# Designing a minibinder for a clostridial flavodoxin domain

The target is a flavodoxin domain-containing protein from Clostridia, and the sequence here may be just one domain of it.

Target sequence: MNTVIIFASRYGTAKECAEILARQIYGSVDLVDIQTEGVPELAHYDQVIIGGSIRFGQIQKQIKRFCRENIEELTKKKIGLFICCGLLENAKQNIENSFPQQLLDHAAAVECFGGKIDLNKLSFFDRIITNMVMKAVDQQGDKPAVLVEKIDRFCHEMNRDITKEWMKDFE

The site combines a largely hydrophobic helix with nearby loops bearing aromatic and charged side chains. Facing it is an 84-residue minibinder with three helices.

Starting binder: SLMTPEEFDRGIERLADLTREYIEAMRLTGRHPGNRRYRRRARRLLRRMLRLLRRMLAYRRGGREPVTEEAAEDYVDLLVMRAQ

Computed backbone of the complex, before any changes:
């Protein structure tokens, strides 16, 4: 089983999720950052997992373009789709905005893994304004987190046919 | 380009208000996906946040480095993520 995970990340969350997926998906798994790497020939892969991060309600344009340009080939493969976003209430709408409906209907797994931001990636001046605004906005300070249970369920669906094949070998 | 300390302090409160309004507008787009008015309102609020934030960042940086649109967008995205 050969899998490619094609992702785009802004603050590292989607990359982290792709790395977690790569450790749990059975067989050979390649990771491709579509923002910095060329897209490999898809013919070599049995499964394609595609994901990115949501900013202002939109996934990265590179992900949208990849899905549209490769829709015919992708619908011949086992497909997993994911997004990372903090506003979980909007996960369904963000998923529907991110991927063509044909691909969503075909996919074996579709999920939002949540997300988090590492504030240490901001410069000192940027953090001052953020901290001051946060004091004015929020008294509880709930923080978004990566939803490991959803990643585990997603991987289970992607591994399902491999699991069945493995069990046949024991019979 | 030159913001006073008093304007900066008012900017903090205004940016906080805009952040809260933007989050609510985004929630409404999710609840009512066919209603474009909520999406348009969210986009207007985002543009106001970006303009105000760029002025505030320029103030903090003393005007020495221009604040790119992409940097301001990353910053607003961070504010929204933390305020949710």
């Amino acid at each position: 089983m050969n899998t490619v995970i094609i992702f785009a990340s802004r603050y590292g969350t989607a990359k982290e999720c792709a790395e977690i997926l790569a450790r749990q998906i059975y067989g050979s798994v390649d990771l491709v950052d579509i923002q910095t790497e060329g897209v490999p020939e898809l013919a070599h892969y049995d499964q394609v997992i595609i994901g990115g991060s949501i900013r202002f309600g939109q996934i990265q344009k590179q992900i949208k373009r990849f899905c549209r340009e490769n829709i015919e080939e992708l619908t011949k493969k086992k497909i997993g789709l994911f997004i990372c976003c903090g506003l979980l209430e909007n996960a369904k709408q963000n998923i529907e905005n991110s991927f063509p409906q044909q691909l969503l209907d075909h996919a074996a797994a579709v999920e939002c893994f949540g997300g988090k931001i590492d504030l240490n990636k901001l410069s000192f001046f940027d953090r001052i304004i953020t901290n001051m605004v946060m004091k004015a906005v929020d008294q509880q300070g709930d923080k978004p987190a990566v939803l490991v249970e959803k990643i585990d369920r997603f991987c289970h669906e992607m591994n399902r046919d491999i699991t069945k094949e493995w069990m046949k070998d024991f019979e | 380009s030159l913001m006073t300390p008093e304007e900066f302090d008012r900017g903090i409160e205004r940016l906080a208000d805009l952040t809260r309004e933007y989050i609510e507008a985004m929630r409404l787009t999710g609840r009512h996906p066919g209603n474009r008015r909520y999406r348009r309102r969210a986009r207007r609020l985002l543009r106001r946040m970006l303009r105000l934030l760029r002025r505030m960042l320029a103030y903090r940086r003393g005007g020495r480095e221009p604040v790119t649109e992409e940097a301001a967008e990353d910053y607003v995205d961070l504010l929204v993520m933390r305020a949710q």

All structures and binding effects here are computed, and none is an experimental finding. Every mutation is in the binder, and each variant is compared with its parent, the best design so far.

## Helix 3 and the edge of helix 1

Q: Hypothetically, would Y75Q with R82I make the binder worse or better at binding?

A: Better, by prediction. In helix 3, Q75 keeps the tyrosine's hydrogen bonds to target T130 and the D126 backbone. R82 lay near the like charge of target K143, whereas I82 packs against target I117 and L119 as well as M134. Trading repulsion for hydrophobic contact plausibly helps, though the mutations share the credit. This variant becomes the parent.

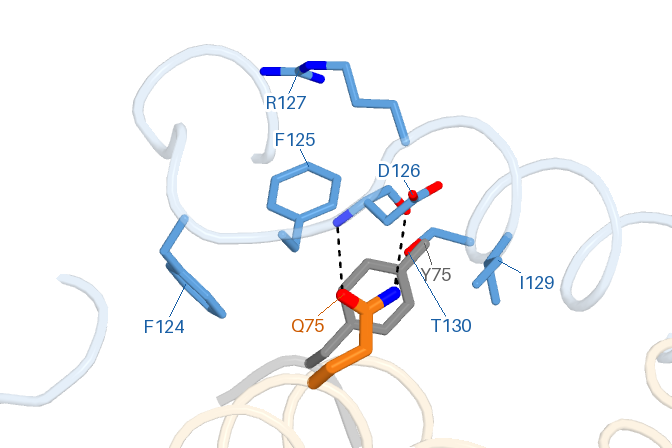
Y75Q near target F125, D126 and T130, with the old side chain gray, the new one orange and target residues blue. In every panel, a dashed line is a polar contact in that particular model; the description keeps to bonds found in a majority of the models.

Q: Compared with the parent, does L78I improve binding?

A: No, predicted binding declines. Leucine in this helix 3 position touches target I117, L119, F124 and F125. Isoleucine keeps only I117 of these and turns toward Y11 and L122, while binder R60 loses its salt bridge to target D126. Those losses may explain the decline in this parent, which stays.

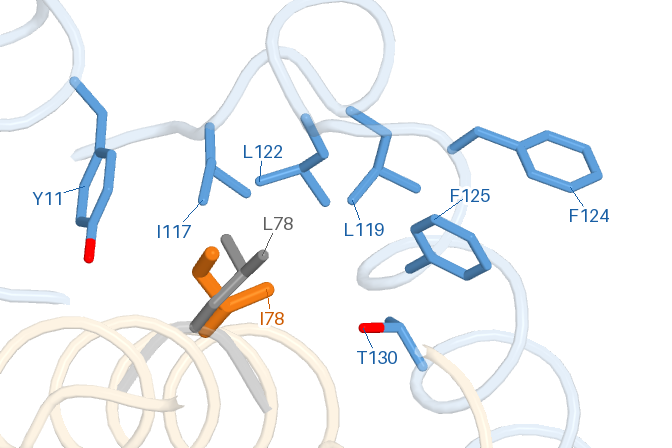
L78I among target Y11, I117, L119, L122, F124 and F125.

Q: Is T19Y with R27Q affinity-enhancing, affinity-reducing or neutral?

A: Affinity-reducing in the model. In helix 1, T19 only grazes target V133, while Y19 reaches M134 and V137. However, Q27 replaces a salt bridge to target E89 with a hydrogen bond and lets go of L87. Binder A16 and R20 also lose contact with target V137. Either mutation could be responsible, and neither is kept.

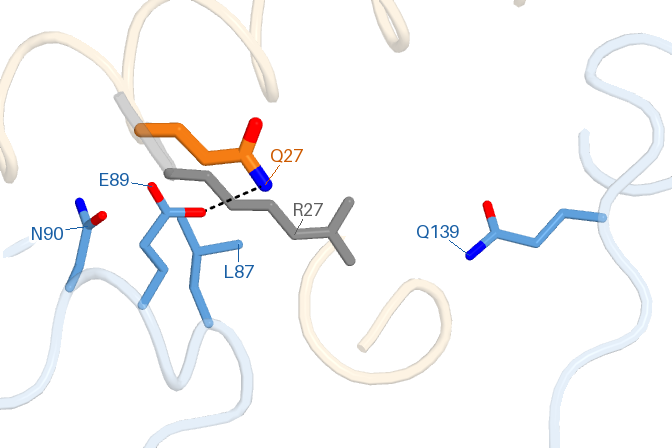
R27Q beside target L87, E89 and N90.

## Helix 2 and the adjoining face of helix 3

Q: Would R60A with A83R make binding worse or better?

A: Far worse, as predicted, and the model cannot place the binder reliably. In the parent, R60 of helix 2 pairs with target D126 and lies along I128 and I129, while A83 of helix 3 touches target M134. Alanine cannot form that salt bridge, and arginine may crowd M134, but there is no trustworthy structure to check. The parent stands.

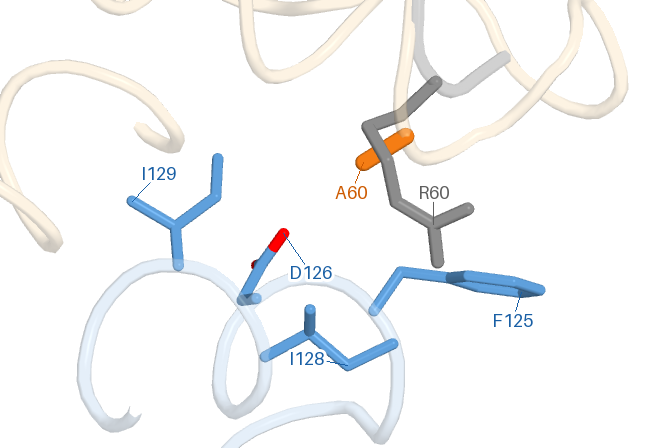
R60A with target F125, D126, I128 and I129.

Q: Does E73I improve on the parent?

A: No, modelled binding is on a par. This helix 3 residue loses its salt bridge to target R55 but still rests against F56. The bridge seems dispensable, perhaps because binder D74 also pairs with R55. The parent keeps E73.

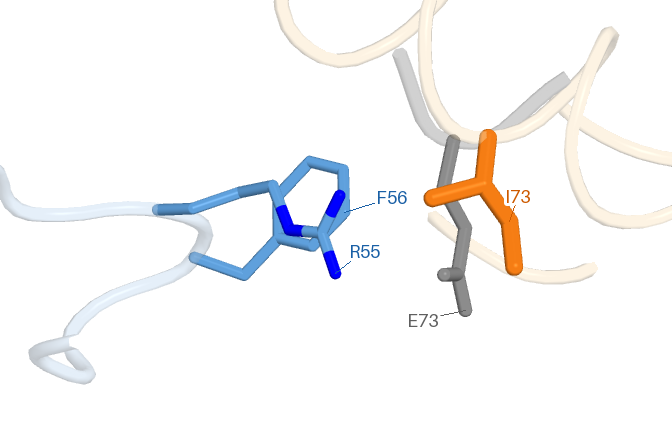
E73I next to target R55 and F56.

Q: How would you classify L53F with R60W: enhancing, reducing or neutral?

A: Strongly affinity-reducing, by prediction. In helix 2, F53 touches target I129 just as leucine does. W60 spreads over target F125, I128, I129 and M132 and hydrogen-bonds to the F125 backbone, but gives up the D126 salt bridge. Binder R61 picks up that bridge, while L57 loses target I129. Broader contact at one position need not improve the whole interface, and both mutations are dropped.

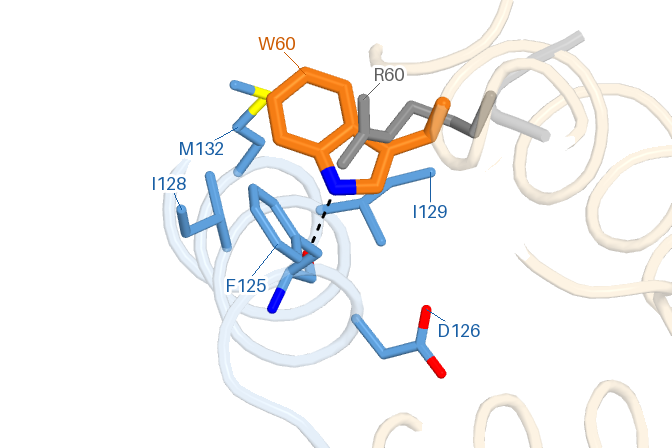
R60W among target F125, D126, I128, I129 and M132.

Q: Would R60Q with A83G leave the binder worse or better at binding?

A: Worse, in the model. Q60 keeps target I129 but loses D126 and I128, with binder R61 again taking over the salt bridge. G83 gives up target M134 and only brushes V137 and Q139. Glycine also tends to destabilize helices, so both mutations may contribute. The parent is unchanged.

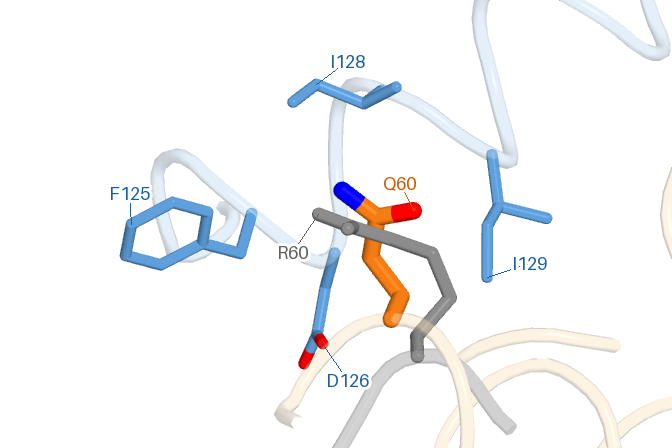
R60Q facing target D126, I128 and I129.

Q: Is binding improved by T29S with R60L?

A: No, it is predicted to fall sharply, so the parent stays. In helix 1, S29 hydrogen-bonds to target Q93, which threonine scarcely reaches. L60 contacts target F125 and I129 but loses D126 and I128. The R60 variants together suggest that arginine suits this spot, offering a long aliphatic stem for the isoleucines and a charge for the aspartate. Each carries a second mutation, however, so this remains an inference.

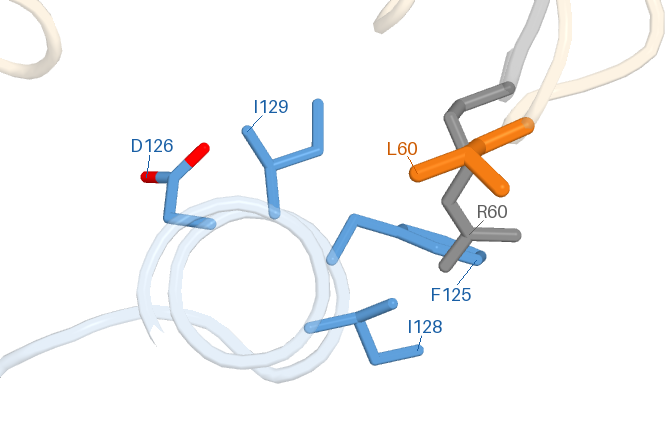
R60L near target F125, D126 and I129.

## Helix 3 and its neighbours in the bundle

Q: Is Q75K enhancing, reducing or neutral for affinity?

A: Strongly reducing, as computed. Lysine gains a salt bridge to target D126 but loses glutamine's hydrogen bonds to the D126 backbone and T130. Binder F8 and L53 also slip off target I129. Well-placed hydrogen bonds appear to matter more here than added charge, and Q75 stays.

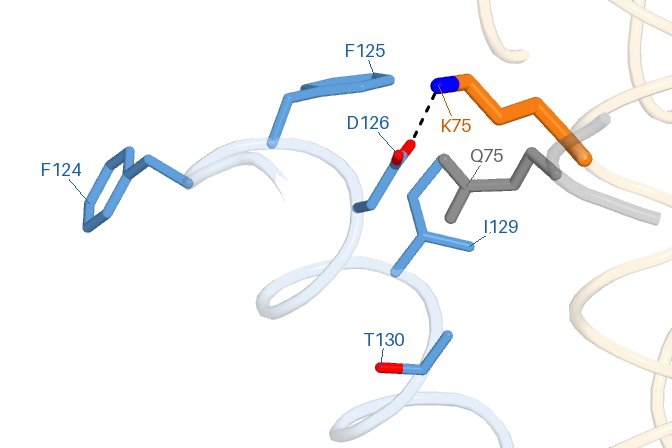
Q75K beside target F125, D126 and T130.

Q: Would I82L make binding worse or better?

A: Better, by prediction. Leucine keeps target L119 and M134 but gives up I117, and binder F8 gains contact with target M132. The contacts do not clearly explain the gain, though leucine generally suits a helix better than β-branched isoleucine does. This variant is the new parent.

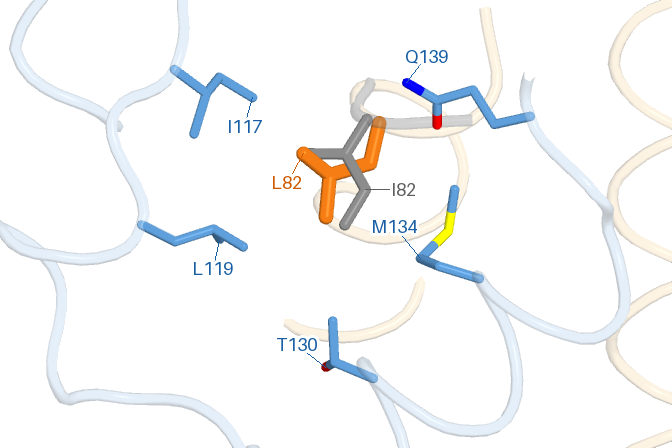
I82L with target I117, L119 and M134.

Q: Compared with this parent, does D74W improve binding?

A: No, modelled binding declines steeply. D74 in helix 3 forms a salt bridge with target R55 and touches F124. Tryptophan exchanges these for contacts with target Y11 and L122. Since E73I is tolerated, D74 may be the more useful partner for R55, although tryptophan's bulk could also be the problem. D74 is retained.

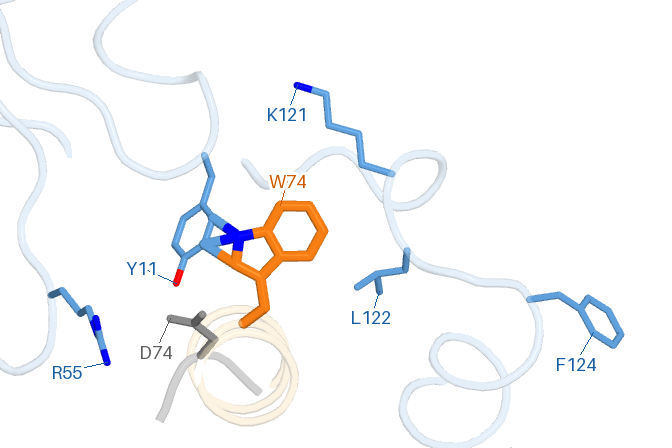
D74W near target Y11, R55, L122 and F124.

Q: Would you class L53I with L78I as enhancing, reducing or neutral?

A: Affinity-enhancing in the prediction, and both mutations carry forward. I53 preserves leucine's contact with target I129. I78 loses target I117 and L119, but this time holds F124 and F125, and binder R60 keeps its salt bridge. L78I alone ranks worse in the earlier parent, so its effect may depend on I53, L82 or both. The contacts alone do not account for the gain.

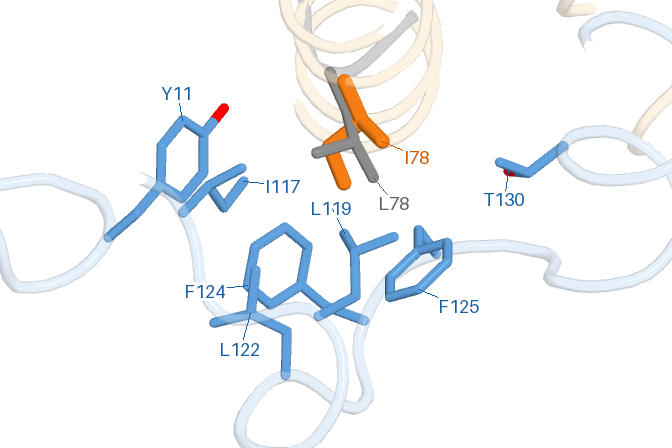
L78I with target I117, L119, F124 and F125.

## Contacts along the target helix and the N90 loop

Q: Would L79S with A83L make binding worse or better?

A: Worse, as modelled. In helix 3, L79 lies against target T130 and V133, whereas serine hydrogen-bonds to T130 and leaves V133. L83 touches target M134, as alanine does. Binder R20 loses its hydrogen bonds to the target backbone at A136 and V137. Lost hydrophobic packing or added bulk could be responsible, and the parent stands.

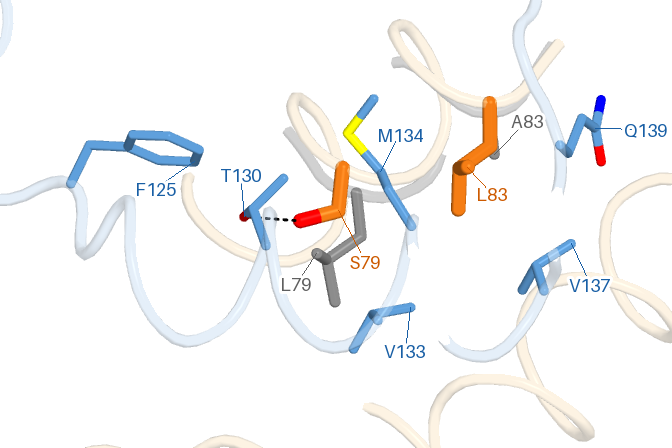
A83L and L79S along target T130, V133, M134 and V137.

Q: Does F8I with M26E improve binding?

A: No, predicted binding drops sharply and the binder shifts position. In helix 1, F8 covers target I129 and M132, while the smaller I8 makes no consistent contact. E26 keeps methionine's backbone hydrogen bond to target N90, but binder R27 and T29 lose target L87 and Q93, respectively. The missing ring is a plausible cause, though the new charge may also matter. Neither mutation is kept.

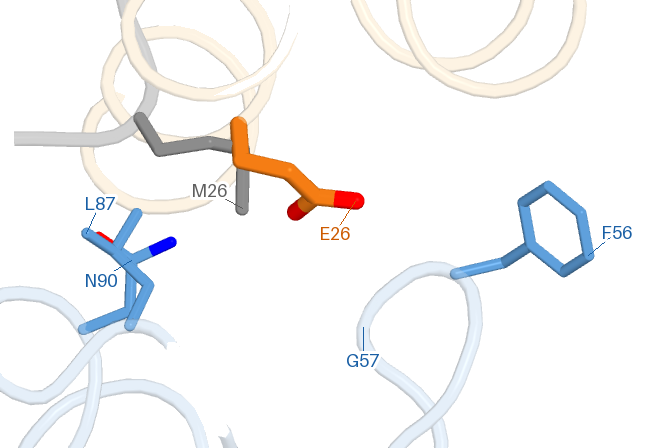
M26E near target F56, G57, L87 and N90.

Q: Is Q75L affinity-enhancing, affinity-reducing or neutral?

A: Strongly affinity-reducing, by prediction. Leucine touches target D126 and I129 but cannot replace glutamine's hydrogen bonds to T130 and the D126 backbone. Lysine loses the same bonds, which supports their importance. The parent keeps Q75.

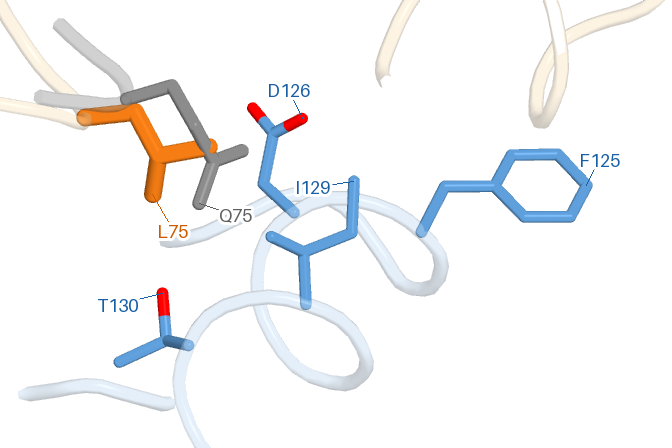
Q75L beside target D126, I129 and T130.

## What the target wants

The best design carries L53I, Y75Q, L78I and R82L. It is predicted to bind far better than the start, with a confidently modelled interface.

Final binder: SLMTPEEFDRGIERLADLTREYIEAMRLTGRHPGNRRYRRRARRLLRRMLRLIRRMLAYRRGGREPVTEEAAEDQVDILVMLAQ

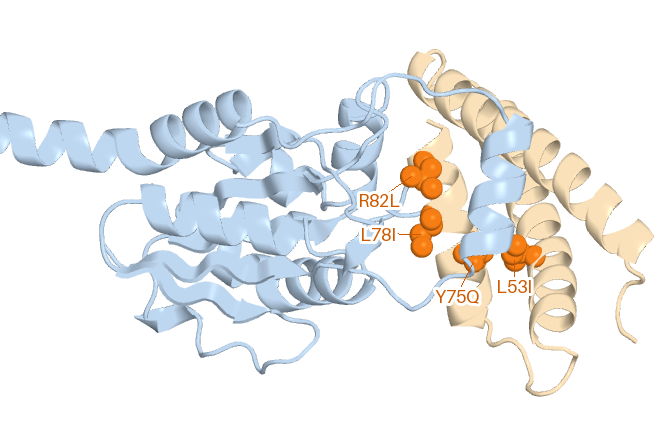
The final complex, with the target pale blue, the binder pale orange and side chains that differ from the start as orange spheres.

The predictions favor hydrophobic cover for the target helix: binder F8, I12, I53, M56 and L57 around target I129 and M132, binder L79 on V133, and binder L82 on M134 and L119. Binder I78 meets target F124 and F125, though isoleucine's merit there seems to depend on context.

They also favor specific polar partners. The clearest is glutamine at binder position 75, bonding to target T130 and the D126 backbone. Binder R60 pairs with target D126, and binder D74 with target R55, while the charge at binder position 73 appears optional.

The modelled results argue against lysine or leucine at 75 and tryptophan at 74. Less directly, since these changes come in pairs, they discourage replacing R60, shrinking F8 or L79, moving away from alanine at 83, or placing arginine at 82 near target K143.